# Substitutions in a minibinder against an Ignavibacteria PepSY domain-containing protein

The target is a PepSY domain-containing protein from Ignavibacteria bacterium.

Target sequence: MNSFFATFVVALFLFHQPLNAHLSSGHFLTDSTQSHLTSSSDNEITEAISITSLALEGKIIKAEKKFAKERTFWEVEVISPTGSTVELQVSTEEDKILAIIAEEGPFDYELIVADALKKFSEVRAQAESVSASKVLKWKLVESKSGMQYHFWMFTKGGAAQLKIDAVTGERIMKKSAKKKK

Starting binder: SDEDLEPLEEGYRRRGDRGLQRIRAFRDRDRDRDDRDRVDRLEIDNPPDDVEELLENVLEALREARREARR

A model of the two together, with the target as the first chain:
């Protein structure tokens, strides 16, 4: 997958260090610099940046370690080519993206998160077609039933939210009152 | 926000095609001595377009952060 290629670059970054190490300190030219035996936080940060760079084209401007809901992840902020900010929550322990959050457009980008997921551009177009409204904010989040795209828009009836299963592309709707069955 | 994190005094700087590139690394001030050099946040000003160059700059910034923490 594309994340594996960036992960391989991160795992092989030890060979990118020779020029840097000769100026910094010879202590880091040991065999440990070739492996994941350097500082684990160095590996985590560069891996999070690598995963992010494969998922979304743009300028990475921030990476910050966070802990929430009993999980550790990296909150990575990206400025898209058209200037909108996108936040990715990346787990280096699980080697995957836990969430993507975009509070403001433009949303004229594509994401490469996982082969099994429907493309963001397609799902956004579906959401706008169904609602006859422009998307103002979106998230890709993990739920109990799997990954979901959440879209927010203003419709004629006011603020609305659509949820779409990221694997099937099907709209997620609350069951009728007969859920007590 | 910055109350729990301490920026390195100068950070990593490099002149690039689009002006000055800067990476500021932050570590938890209250972390014990064995973890003092662990970086919990990077702020990257004017990043390069090339991902491999970005990663090289990040690695240099992290090495600089470790050097300063060992003082």
């Amino acid at each position: 997958m594309n994340s594996f290629f960036a992960t391989f670059v991160v795992a092989l970054f030890l060979f990118h260090q020779p020029l840097n190490a000769h100026l910094s300190s010879g202590h880091f030219l040991t065999d440990s610099t070739q492996s994941h035996l350097t500082s684990s936080s160095d590996n985590e940060i560069t891996e999070a940046i690598s995963i992010t760079s494969l998922a979304l084209e743009g300028k990475i401007i921030k990476a910050e370690k966070k802990f929430a809901k009993e999980r550790t992840f990296w909150e990575v902020e990206v400025i898209s080519p058209t200037g909108s900010t996108v936040e990715l929550q990346v787990s280096t322990e699980e080697d995957k993206i836990l969430a993507i959050i975009a509070e403001e457009g433009p949303f004229d980008y594509e994401l490469i998160v996982a082969d099994a997921l429907k493309k963001f551009s397609e799902v956004r177009a579906q959401a706008e077609s169904v609602s006859a409204s422009k998307v103002l904010k979106w998230k890709l989040v993990e739920s109990k039933s799997g990954m979901q795209y959440h879209f927010w828009m203003f419709t004629k009836g006011g603020a609305a939210q659509l949820k779409i299963d990221a694997v099937t592309g099907e709209r997620i709707m609350k069951k009728s009152a007969k859920k007590k069955k | 926000s910055d109350e729990d994190l301490e920026p390195l005094e100068e950070g990593y700087r490099r002149r690039g095609d689009r002006g000055l590139q800067r990476i500021r690394a932050f570590r938890d001030r209250d972390r014990d001595r064995d973890d003092r050099d662990r970086v919990d946040r990077l702020e990257i000003d004017n990043p390069p377009d090339d991902v491999e160059e970005l990663l090289e700059n990040v690695l240099e910034a992290l090495r600089e952060a470790r050097r300063e923490a060992r003082r």

All structures and binding changes here are computed predictions, not laboratory measurements.

## Trial 1: I44L/E60M

With I44L/E60M introduced, predicted affinity falls sharply. Binder I44, in strand 3, rests against target I60 and I61 and hydrogen-bonds to I61 backbone to backbone, while E60, in the binder's helix, has no stable contact. The variant cannot be placed reliably. Isoleucine's β-branched shape may suit this strand pairing better than leucine's, but neither substitution is tested alone.

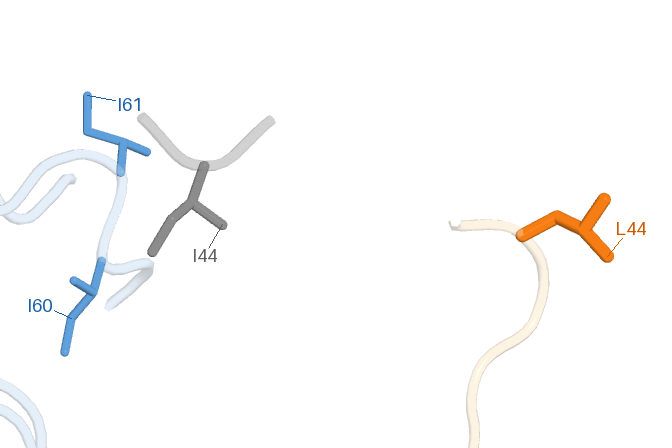
I44L on the earlier pose, with the old side chain gray, the new one orange, and target I60 and I61 blue. Here and below, any dashes link polar atoms that lie close in one sampled model; the description keeps to bonds found in a majority of the models.

## Trial 2: R18L/L42E

Relative to the running best, still the starting design, R18L/L42E greatly weakens the modelled association. Binder R18, in strand 2, sits near the like-charged target K59. Binder L42, in strand 3, touches target I45 and pairs with the backbone of A63. No dependable pose emerges, so any relief of repulsion is perhaps outweighed by losing leucine's nonpolar fit.

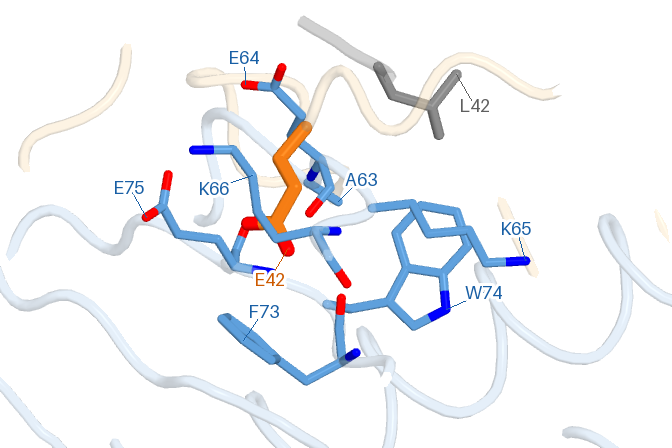
L42E on the earlier pose, with target A63, E64, K65 and W74.

## Trial 3: D28R

Once D28R is in the sequence, affinity is predicted to be higher. Binder D28, in strand 2, has no lasting contact, whereas arginine hydrogen-bonds to the backbone of target K65 as the pose shifts. Its longer reach probably helps, as may a positive charge near target E64. D28R is carried forward.

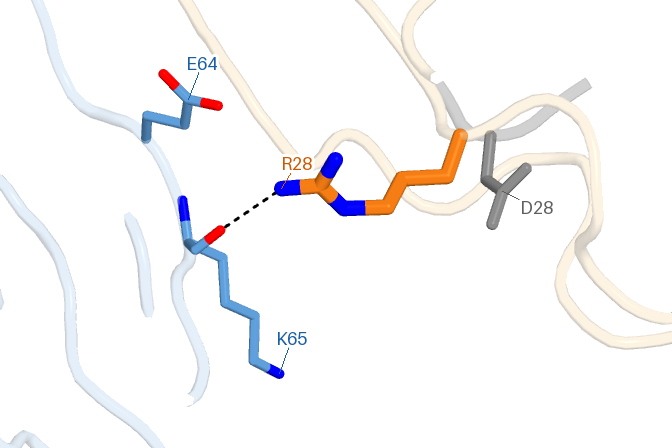
D28R with target E64 and K65.

## Trial 4: R41E/L42M

The R41E/L42M variant should, by prediction, bind far less tightly than the running best. Binder R41, in strand 3, lies against target K62 and forms a salt bridge with E64. Glutamate might favor the lysine but would repel E64, and methionine changes the shape of binder position 42, which faces target I45. Without a trustworthy pose, either could be responsible.

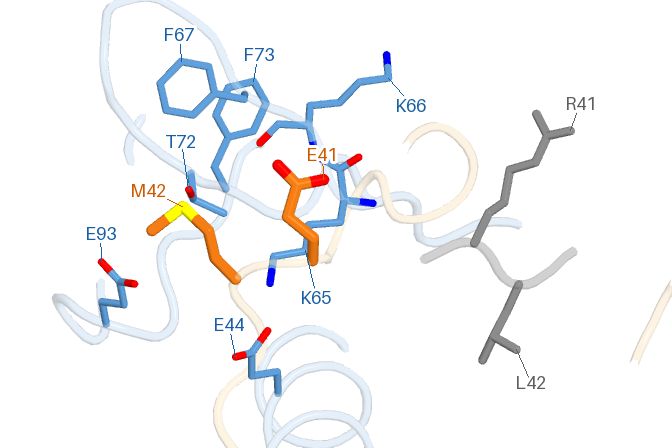
R41E/L42M on the earlier pose, with target E44, K65, K66 and F67.

## Trial 5: R28P/R38M

With R28P/R38M, the binder is expected to bind less avidly. Proline loses binder R28's hydrogen bond to target K65 and generally suits strands poorly. In a binder loop, M38 only grazes target S41 and gives up arginine's salt bridge with target E44. These losses plausibly outweigh a new contact between binder D40 and target K65.

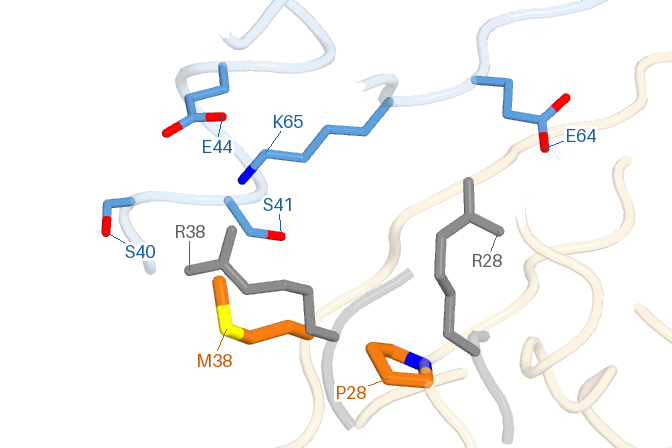
R28P/R38M with target S41, E44, E64 and K65.

## Trial 6: E9F/G11N

With E9F/G11N introduced, computed affinity rises. Both positions lie in binder strand 1, and neither contacts the target consistently before or after. The pose shifts, separating binder L42 from target I45, and binder R38 from target S41 and the like-charged K65. Reduced repulsion could contribute, but the contacts do not clearly explain the gain. Both substitutions join the running best.

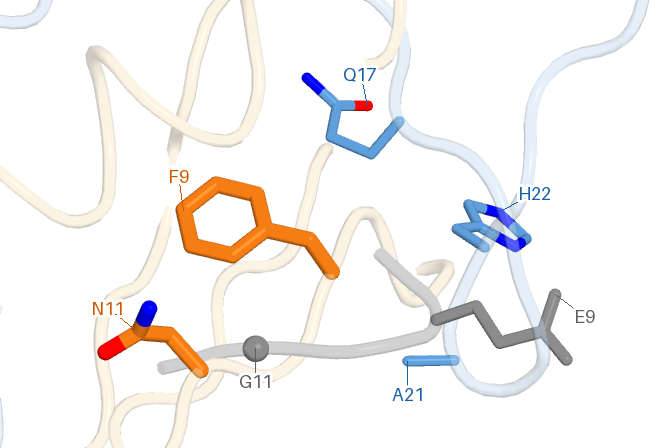
E9F/G11N, with the old binder overlaid on the new pose and target Q17, A21 and H22 shown.

## Trial 7: I44L/V51I

Relative to the running best, I44L/V51I severely weakens the predicted association. Binder I44 pairs with target I61, and V51, in the binder's helix, meets target S53. The variant has no reliable placement. A second large loss involving I44L suggests that side-chain shape matters there, although the extra bulk at position 51 could also hurt.

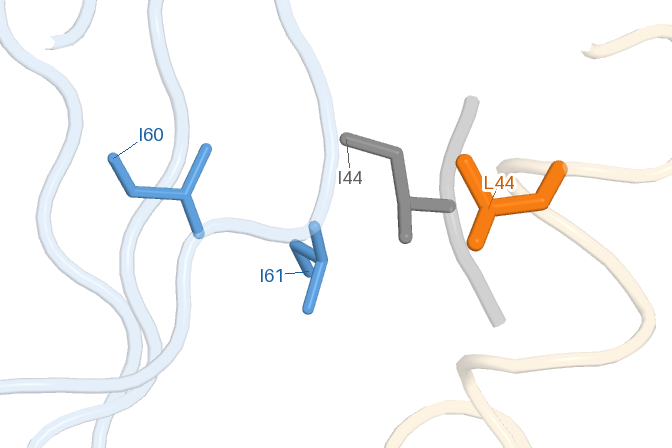
I44L with target I60 and I61.

## Trial 8: L5N/L59F

The L5N/L59F variant is expected to bind much less tightly than the running best. In binder strand 1, N5 loses leucine's faint contact with target E64. In the binder's helix, F59 loses leucine's contact with target T46. The pose moves, and a salt bridge that binder R28 makes with target E64 in the running best disappears. Leucine may fit against T46 better than an aromatic ring, though L5N could share the blame.

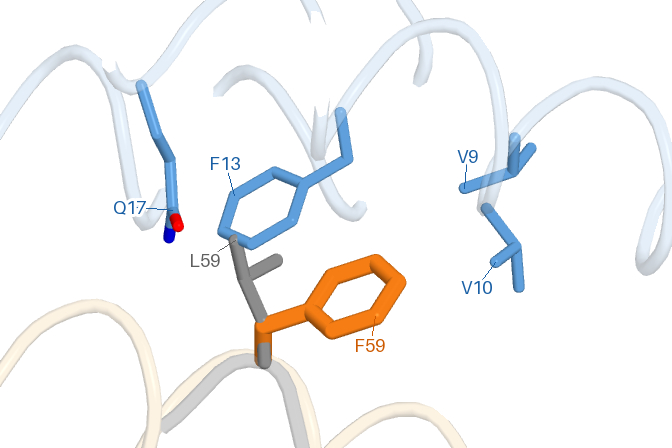
L59F, with the old binder overlaid on the new pose and target V9, V10, F13 and Q17 shown.

## Trial 9: D40E/L62V

With D40E/L62V, the modelled binder may well bind about as before. In binder strand 3, E40 keeps the backbone hydrogen bond with target K65, which needs no side-chain atoms. In the binder's helix, V62 still meets target D42. The pose shifts, bringing binder L42 against target I45 and binder R66 against D42, but also binder R38 near the like-charged K65. These effects may cancel, and the running best stays.

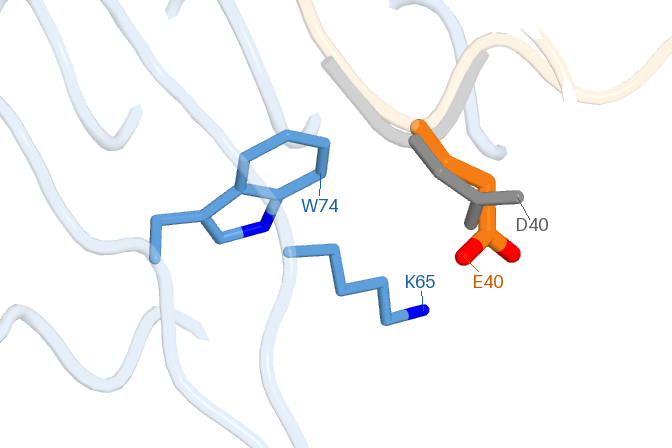
D40E, with the old binder overlaid on the new pose and target K65 and W74 shown.

## Trial 10: A25L/E43M

With A25L/E43M, the binder is predicted to bind more avidly. Binder position 25, in strand 2, remains without a stable contact, and position 43, in strand 3, only brushes target I61 and K62 with either side chain. The pose adjusts so that binder L42 settles against target A63. The benefit may be indirect, through better-seated strands, and cannot be assigned to either substitution. Both are carried forward.

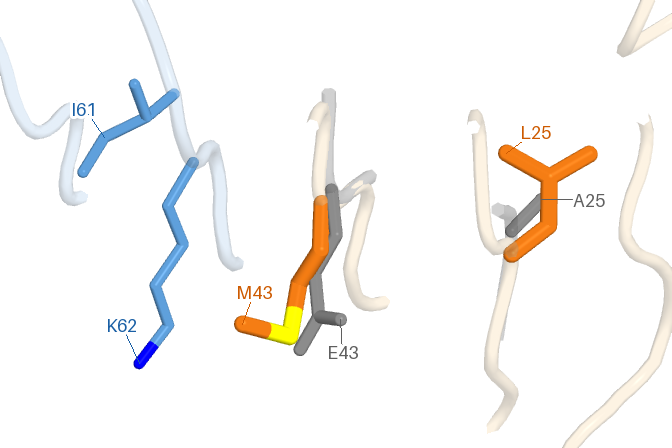
A25L/E43M with target I61 and K62.

## Trial 11: L62N

With L62N introduced, predicted affinity falls. Binder L62 leans from its helix onto D42 and I45 of the target's helix, while asparagine hardly reaches either. Since valine is tolerated here alongside D40E, the loss of nonpolar surface seems a likelier cause than size alone.

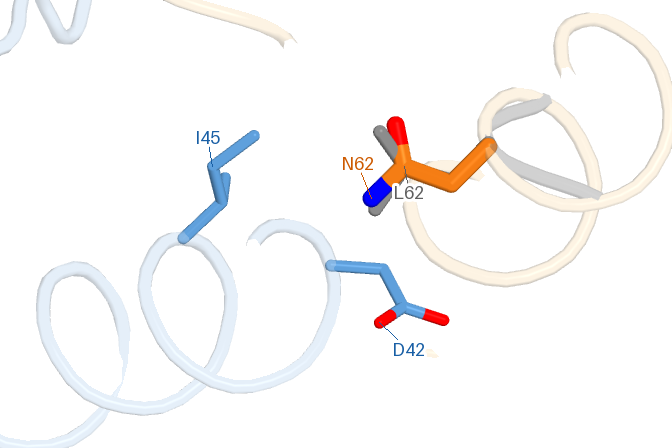
L62N, with the old binder overlaid on the new pose and target D42 and I45 shown.

## Trial 12: V51L/L59P

Relative to the running best, V51L/L59P greatly weakens the computed association. Binder L51 still meets target S53 and binder P59 still meets target T46, but binder L55, between them, loses its contact with T46. Proline lacks a backbone amide hydrogen and may distort the helix. A cost from enlarging position 51 also remains possible, as with V51I.

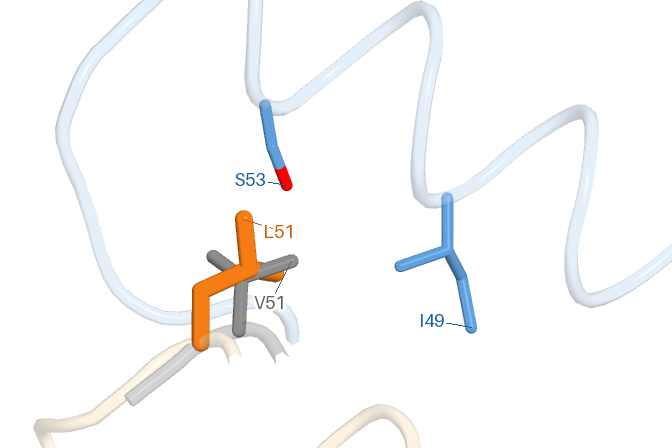
V51L with target I49 and S53.

## Trial 13: D37E/R38E

Once D37E/R38E is in the sequence, expected affinity is essentially unchanged. In the binder loop, E37 skims target S39 and S41 just as aspartate does. Binder E38 replaces a glancing contact with hydrogen bonds to target S40 and S41, including the S41 backbone. Competition from water, or the new approach of binder R31 to the like-charged target K65, may offset these bonds. Neither substitution is kept.

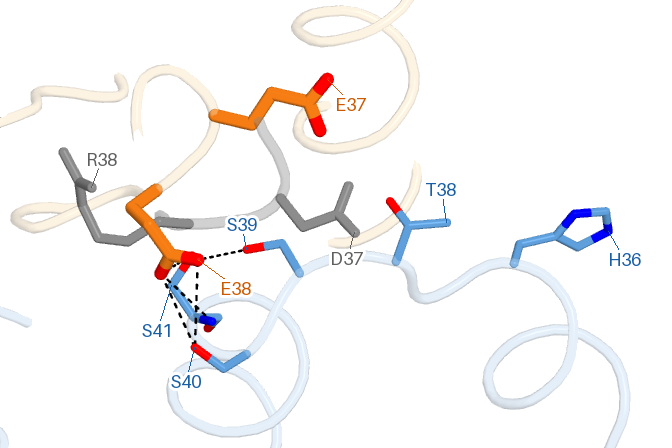
D37E/R38E with target S39, S40 and S41.

## Trial 14: R41Y/L42Q

The R41Y/L42Q variant is predicted to bind far less tightly than the running best. Tyrosine cannot reproduce binder R41's salt bridge with target E64, and glutamine puts a polar group where binder L42 rests on target A63. No convincing pose is found. As with R41E/L42M, this part of strand 3 appears sensitive, but the two effects cannot be separated.

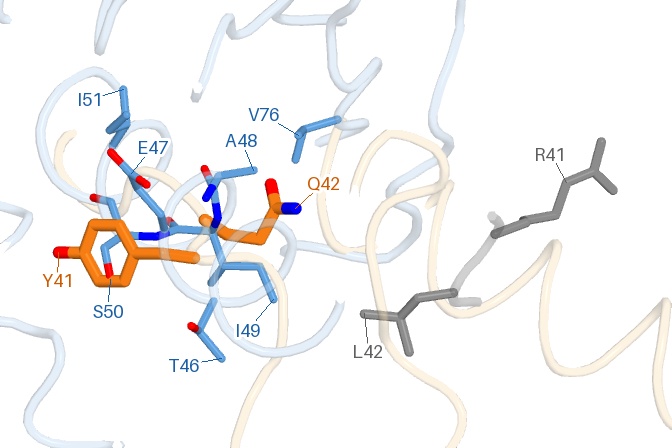
R41Y/L42Q on the earlier pose, with target T46, I49, S50 and V76.

## Trial 15: V39I/D40I

With V39I/D40I, the modelled binder may well bind less avidly. Binder I39 keeps the loop's contact with target I45, and binder I40 keeps the backbone hydrogen bond with target K65 while also pressing against that residue. However, the pose shifts and binder R28 loses its salt bridge with target E64, which may cost more than the added contact provides. The running best stays.

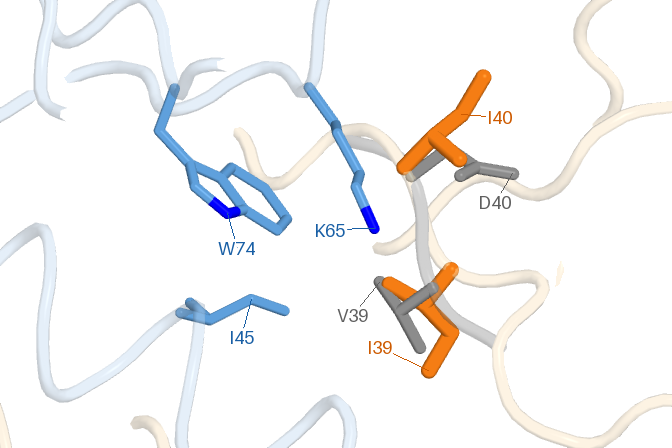
V39I/D40I, with the old binder overlaid on the new pose and target I45, K65 and W74 shown.

## The final design

The overall best carries E9F/G11N/A25L/D28R/E43M. It has a confidently modelled interface and is predicted to bind far better than the start.

Final binder: SDEDLEPLFENYRRRGDRGLQRIRLFRRRDRDRDDRDRVDRLMIDNPPDDVEELLENVLEALREARREARR

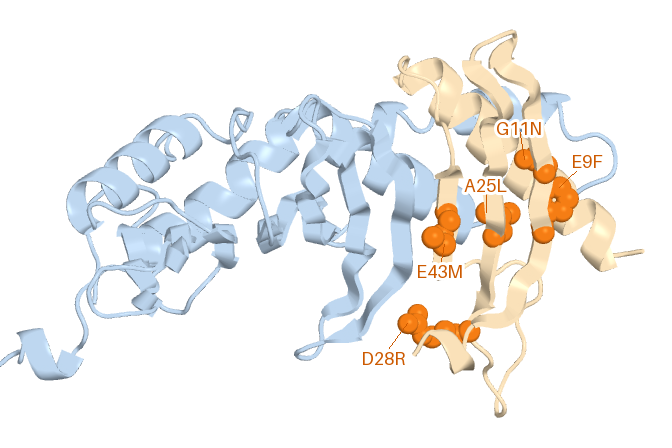
The final complex, with the target pale blue, the binder pale orange and the side chains that differ from the start as orange spheres.

## What this target wants from a binder

The predictions favor a binder strand whose D40, L42 and I44 pair with the backbone of target K65, A63 and I61, respectively. They favor keeping leucine at 42 and isoleucine at 44: every variant changing either fares far worse, though each carries a second substitution. Long, positive side chains suit binder positions 28 and 41, where arginines form salt bridges with target E64. D28R is the only gain traced to a single substitution.

They also favor an aliphatic face on the binder's helix. V51, L55, V58, L59 and L62 cover the target's helix from S53 through I49, T46 and I45 to D42. Around that face, binder V39 meets target I45, binder L54 meets target I60, and binder R66 forms a salt bridge with target D42.

The modelled results argue against polar side chains at binder positions 42 and 62 and, less certainly, against proline at 28 or 59, an aromatic ring at 59 and extra bulk at 51. Added loop hydrogen bonds need not raise predicted affinity, whereas substitutions with little direct contact can, perhaps by changing how the binder sits.